A phenylalanine on a helix of 2-amino-4-hydroxy-6-hydroxymethyldihydropteridine diphosphokinase from Bacilli was the landmark of this site, which also took in a nearby stretch of strand and loop rich in acidic residues.

Target sequence: MPVETHHAYIALGSNIEPRREFLNRAIKALDRNESTSVVQKSHIYETVPKGYADQADFLNMVLEVETTCDPFALLGIAQQIEDDLNRVRTIKNGPRTIDVDLLAYEDQIIDHEILELPHPRIQERAFVLFPMAEIAADFVLPGTGQTIQALRDALPEAEKADVRIYE

Starting minibinder, 67 residues: SEMEVIIEKLLNAETQDEYFALVKKALRALAKEPDPEEQARELEMIIEAAEYKAKKAGYARYASLNR

Every structure and binding outcome here was computed, not measured.

At the start, the binder's second helix lay against the target helix carrying Phe72 and Asp83. Its third helix met target Phe72, His112 and Glu113, and its terminal loop ran past target Ile114. Each candidate made one replacement in the working design, meaning the best so far, and was compared with it.

## Candidate 1: L27F

L27F, in the second helix, was predicted to bind far worse. Binder Leu27 had rested against target Phe72 and Leu75, whereas the variant could not be placed reliably on the target. A rigid aromatic ring may have been too bulky for that space.

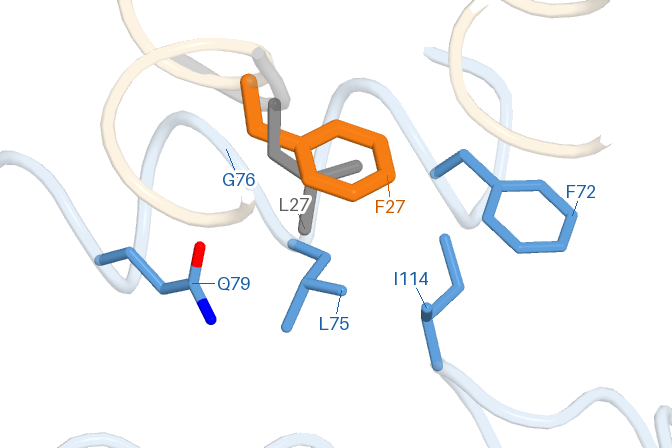
L27F with Phe72, Leu75 and Ile114 of the target, showing the old side chain in gray, the new one in orange and target residues in blue. Each close-up shows one of several predicted models, with close polar atoms joined by dashes; the description keeps to bonds found in a majority of the models.

## Candidate 2: L30N

One turn along, L30N was computed to be strongly unfavorable. Leucine had covered target Phe72 and Ala73, but asparagine found no lasting partner, and binder Leu27 also left Phe72. A polar amide probably made a poor cover for this nonpolar patch.

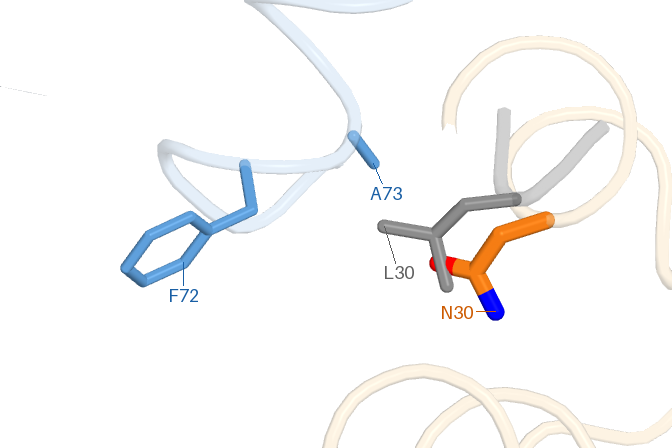
L30N beside target Phe72 and Ala73.

## Candidate 3: A31M

The A31M variant was expected to be a much weaker binder. Alanine on the second helix had sat against target Ala73 and Gly76. Methionine reached Gly76, Ile77 and Gln80, while binder Leu27 and Leu30 lost target Phe72. Glycine lets helices approach closely, and the longer side chain likely disturbed that fit.

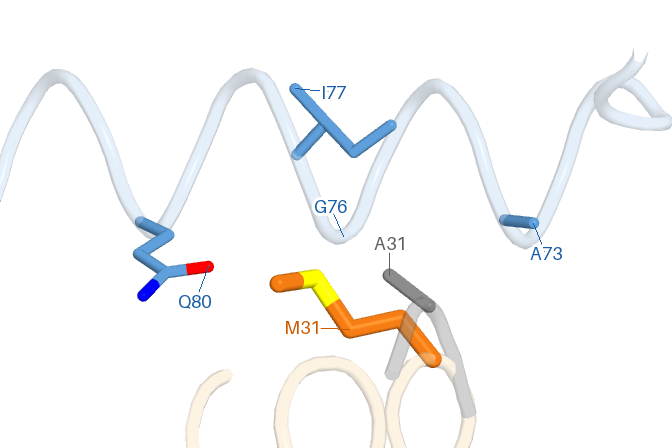
A31M among target Ala73, Gly76, Ile77 and Gln80.

## Candidate 4: R61Y

With R61Y in the terminal loop, the design was predicted to bind much worse. Arginine had formed salt bridges with target Asp111 and Glu116 and a hydrogen bond to the His112 backbone. Tyrosine went instead to target Gln79 and Ile114, and binder Tyr62 lost its hydrogen bonds. The acidic stretch apparently preferred a positive partner.

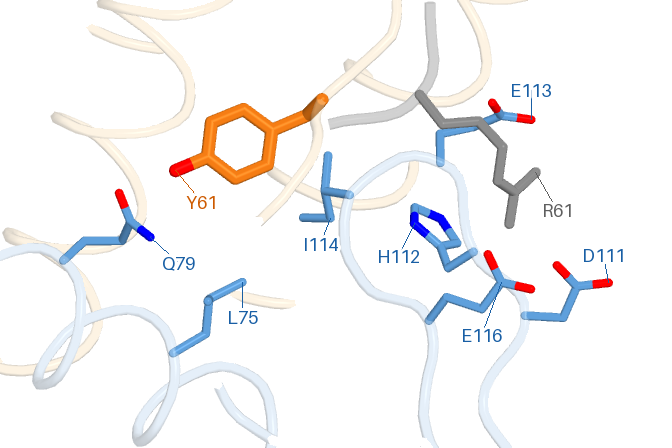
R61Y with target Gln79, Asp111, His112, Ile114 and Glu116.

## Candidate 5: I47K

I47K, in the third helix, was computed to be strongly favorable and entered the working design. Both side chains lay against target Phe72 and His112, so the contacts did not explain the gain. Possibly lysine's long stem preserved the packing while its charge suited the acidic surroundings.

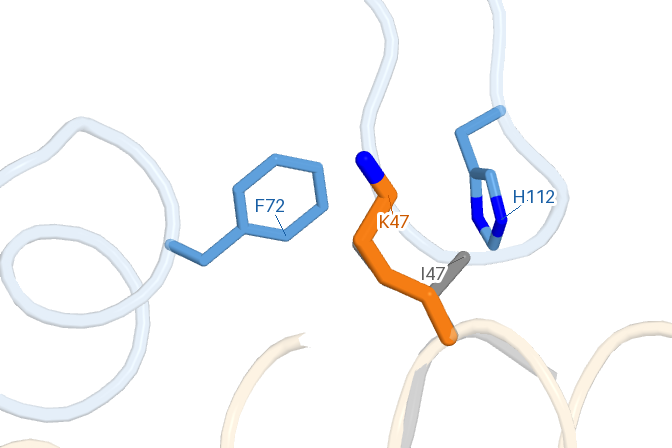
I47K next to target Phe72 and His112.

## Candidate 6: A60Y

The loop replacement A60Y was predicted to bind worse. Alanine had only grazed target Glu113, and tyrosine made no consistent contact. The binder shifted and its Tyr62 lost a hydrogen bond to target Gln79, suggesting that the ring unsettled the loop for no return.

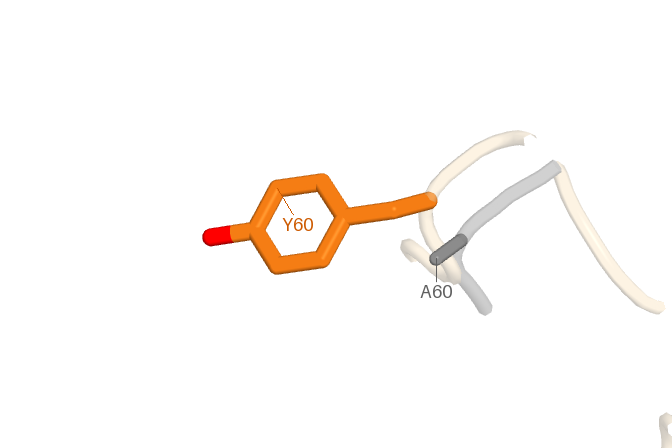
A60Y, with no target residue near enough to show.

## Candidate 7: K24E

Reversing a charge on the second helix with K24E was computed to be highly unfavorable. Lysine had formed a salt bridge with target Asp83. Glutamate kept only the packing against target Gln79, and binder Arg28 lost its own bridge to Asp83. Repulsion between the acids was a plausible cause.

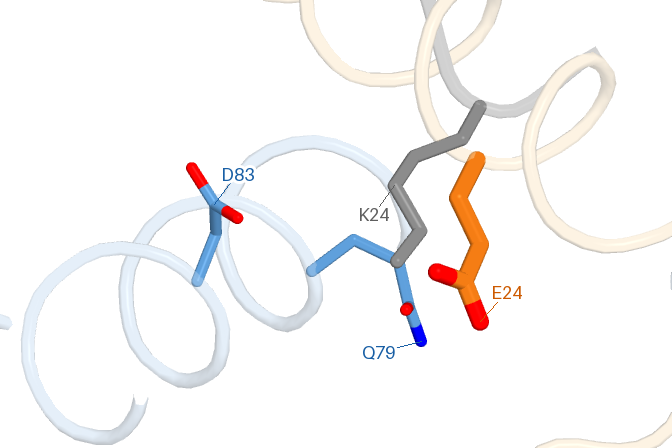
K24E facing target Gln79 and Asp83.

## Candidate 8: A50K

A50K, in the third helix, was expected to give a far weaker binder. Alanine had lightly brushed target Glu113 and Ile114. The lysine variant yielded no dependable arrangement of the complex, so crowding could only be suspected.

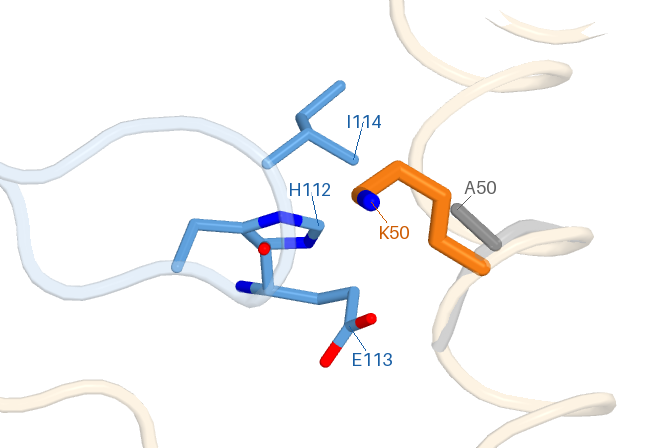
A50K overlaid on the working design's pose, near target His112, Glu113 and Ile114.

## Candidate 9: A60H

Back in the loop, A60H was computed to be unfavorable. Histidine gave up alanine's marginal touch on target Glu113 without settling elsewhere, and binder Arg61 no longer packed against target Glu116. As with tyrosine, a ring here seemed to disturb its neighbors.

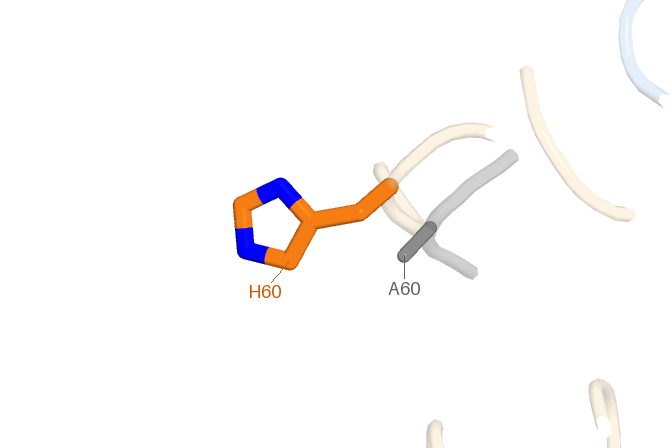
A60H, with no target residue within drawing range.

## Candidate 10: Y19E

The design carrying Y19E in its second helix was predicted to bind worse. Tyrosine had hydrogen-bonded to target Glu113, whereas glutamate held no stable contact, and the binder's loop contacts rearranged. Swapping a hydrogen-bond donor for a shorter acid probably suited that carboxylate poorly.

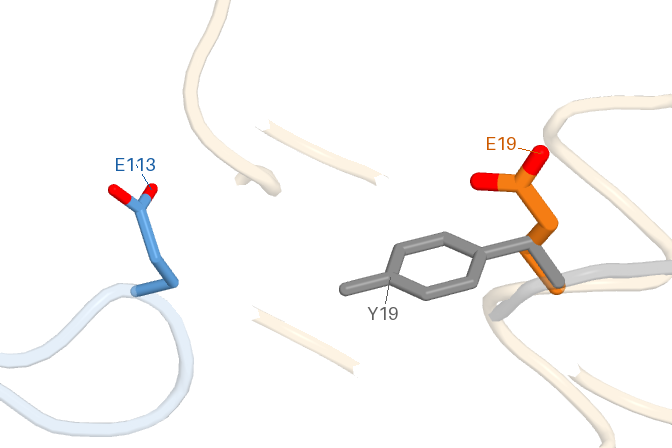
Y19E and target Glu113.

## Candidate 11: L30E

A much weaker binder was expected from L30E. The second helix lost leucine's packing against target Phe72 and Ala73, and the new carboxylate sat near target Asp70. As with asparagine, losing nonpolar cover likely hurt, here with charge repulsion added.

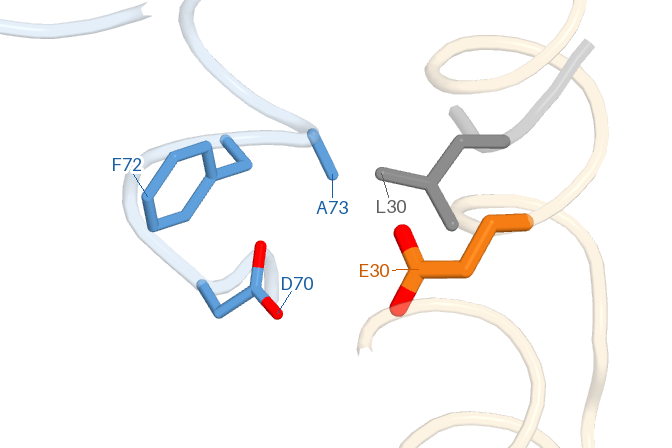
L30E near target Asp70, Phe72 and Ala73.

## Candidate 12: K24Y

K24Y was computed to be unfavorable. Tyrosine still leaned on target Gln79, but the binder moved, and its positions 24 and 28 lost their salt bridges to target Asp83. The penalty was milder than with glutamate, consistent with removing a useful charge rather than reversing it.

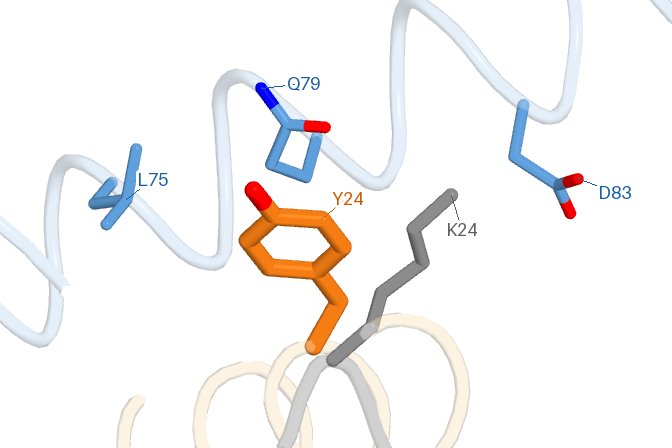
K24Y alongside target Leu75, Gln79 and Asp83.

## Candidate 13: R28I

With R28I in the second helix, the design was predicted to bind better, and the replacement was carried forward. Arginine had touched target Gln80 and paired with Asp83. Isoleucine gave up that salt bridge and packed against target Gln79 and Gln80. Compact packing may have been worth more here, since binder Lys24 already supplied the acid with a partner.

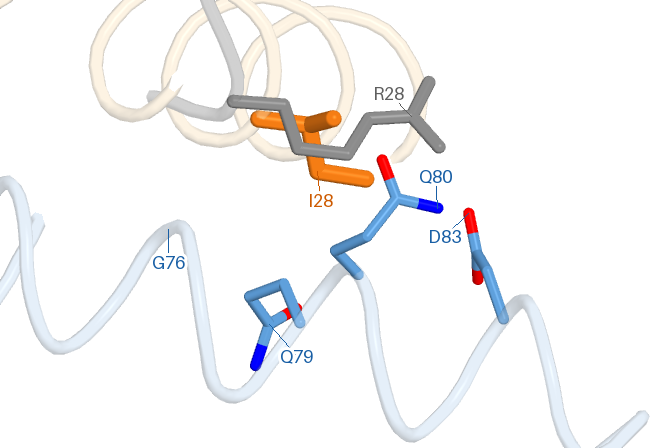
R28I with target Gly76, Gln79, Gln80 and Asp83.

## Candidate 14: A31V

The A31V variant was expected to be a weaker binder. Valine kept alanine's contacts with target Ala73 and Gly76 and added Ile77, but binder Leu30 came off target Phe72. This echoed methionine, suggesting that even modest bulk interfered with the close approach of the helices.

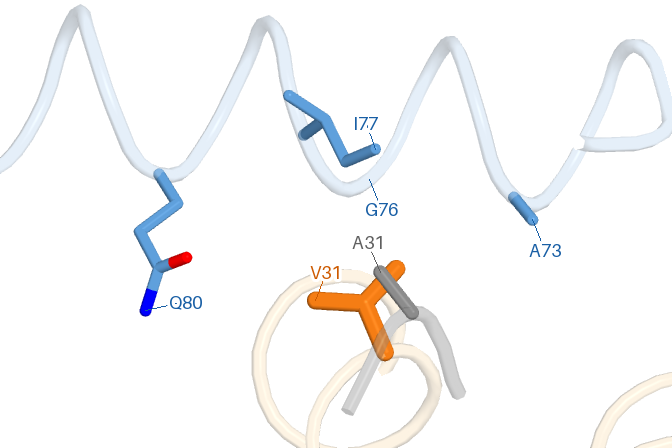
A31V against target Ala73, Gly76 and Ile77.

## Candidate 15: L65W

L65W, near the end of the loop, was computed to be neutral and was not kept. Although binder Leu65 had touched the target in the starting design, it had no persistent contact by this stage, and neither did tryptophan. The extra surface apparently went unused.

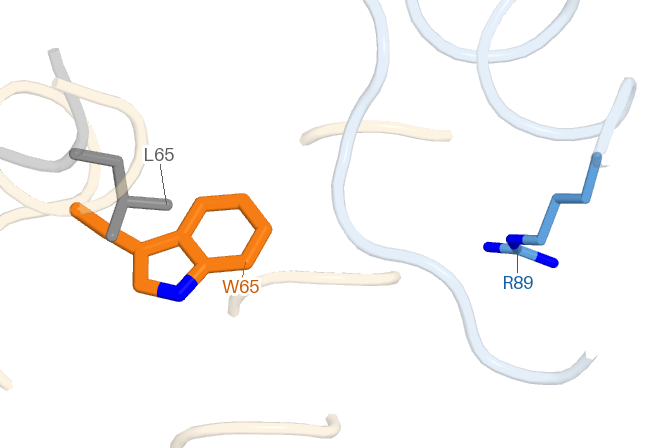
L65W with target Arg89.

## Candidate 16: A50H

A50H was predicted to bind far worse. In the working design, this third-helix alanine rested on target Ile114. Histidine touched target His112 and Glu113 as well, but hydrogen bonds to those residues from binder Glu51 and Tyr19 disappeared. Together with the lysine result, this pointed to a space too tight for large side chains.

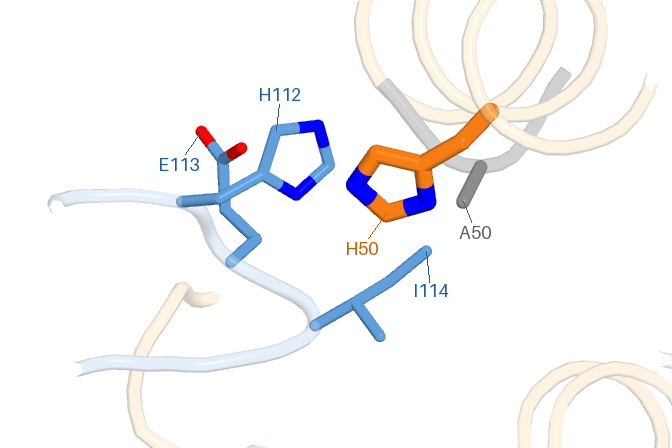
A50H beside target His112, Glu113 and Ile114.

## Candidate 17: K47A

Shortening a third-helix side chain with K47A was computed to be unfavorable. Lysine had spanned target Phe72 and His112, while alanine scarcely reached His112, and binder Glu51 lost hold of that histidine too. Since isoleucine had also trailed lysine, reach and charge may both have mattered.

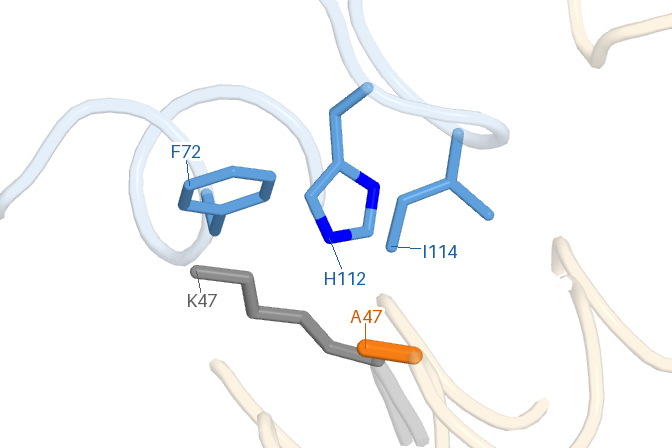
K47A near target Phe72, His112 and Ile114.

## Candidate 18: K24R

The K24R variant was predicted to bind about equally well, so lysine stayed. Arginine preserved the salt bridge to target Asp83 and added one to Glu82, but it also approached the target's positive Arg96. Attraction and repulsion may have cancelled.

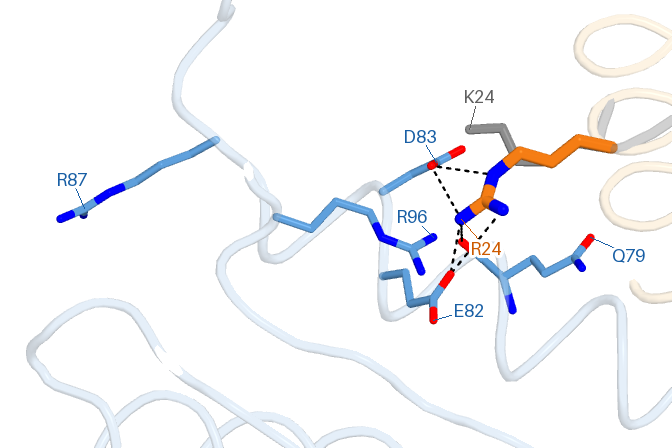
K24R among target Gln79, Glu82, Asp83 and Arg96.

## Candidate 19: E51T

E51T, in the third helix, left predicted binding essentially unchanged and was not adopted. Glutamate had packed against and hydrogen-bonded to target His112, whereas threonine only skimmed His112 and Glu113. That bond seemed to contribute little, as is common when water competes for the same groups.

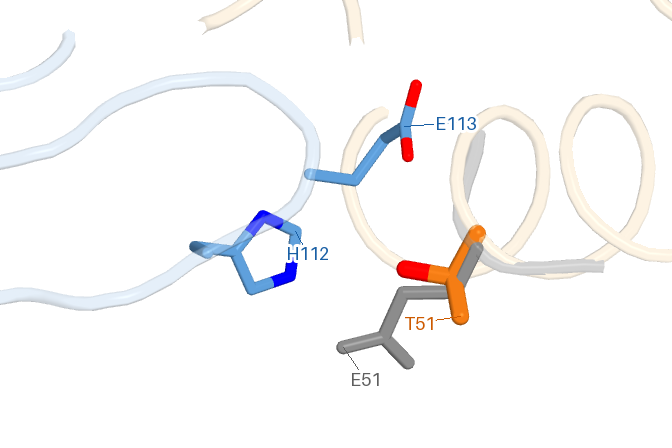
E51T next to target His112 and Glu113.

## The resulting design and the target's preferences

The best design overall was candidate 13, which combined I47K and R28I and was predicted to bind far better than the start.

Final sequence: SEMEVIIEKLLNAETQDEYFALVKKALIALAKEPDPEEQARELEMIKEAAEYKAKKAGYARYASLNR

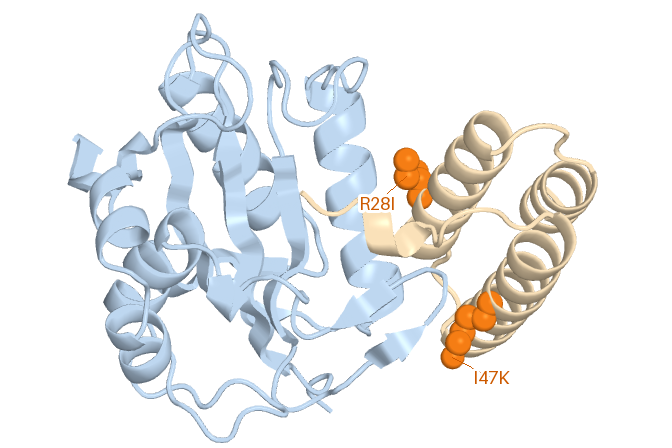
The final complex, with the target in pale blue, the binder in pale orange and the I47K and R28I side chains as orange spheres.

Along the target helix, the predictions favored leucines at binder positions 27 and 30 for the nonpolar patch around target Phe72 and Leu75, and alanine at 31 opposite target Gly76. They also preferred isoleucine to arginine at 28, and lysine or arginine at 24 facing target Asp83.

Along the target's strand and loop, they favored binder Lys47 across target Phe72 and His112, a small Ala50 against target Ile114, Tyr19 hydrogen-bonded to target Glu113, and Arg61 paired with target Asp111. Binder positions 51 and 65 each tolerated the one alternative tried.

The changes to avoid in the binder, according to the predictions, were extra bulk at 31 or 50, aromatic rings at 27 or 60, polar groups at 30, an acid at 19, and loss of the positive charge at 24 or 61.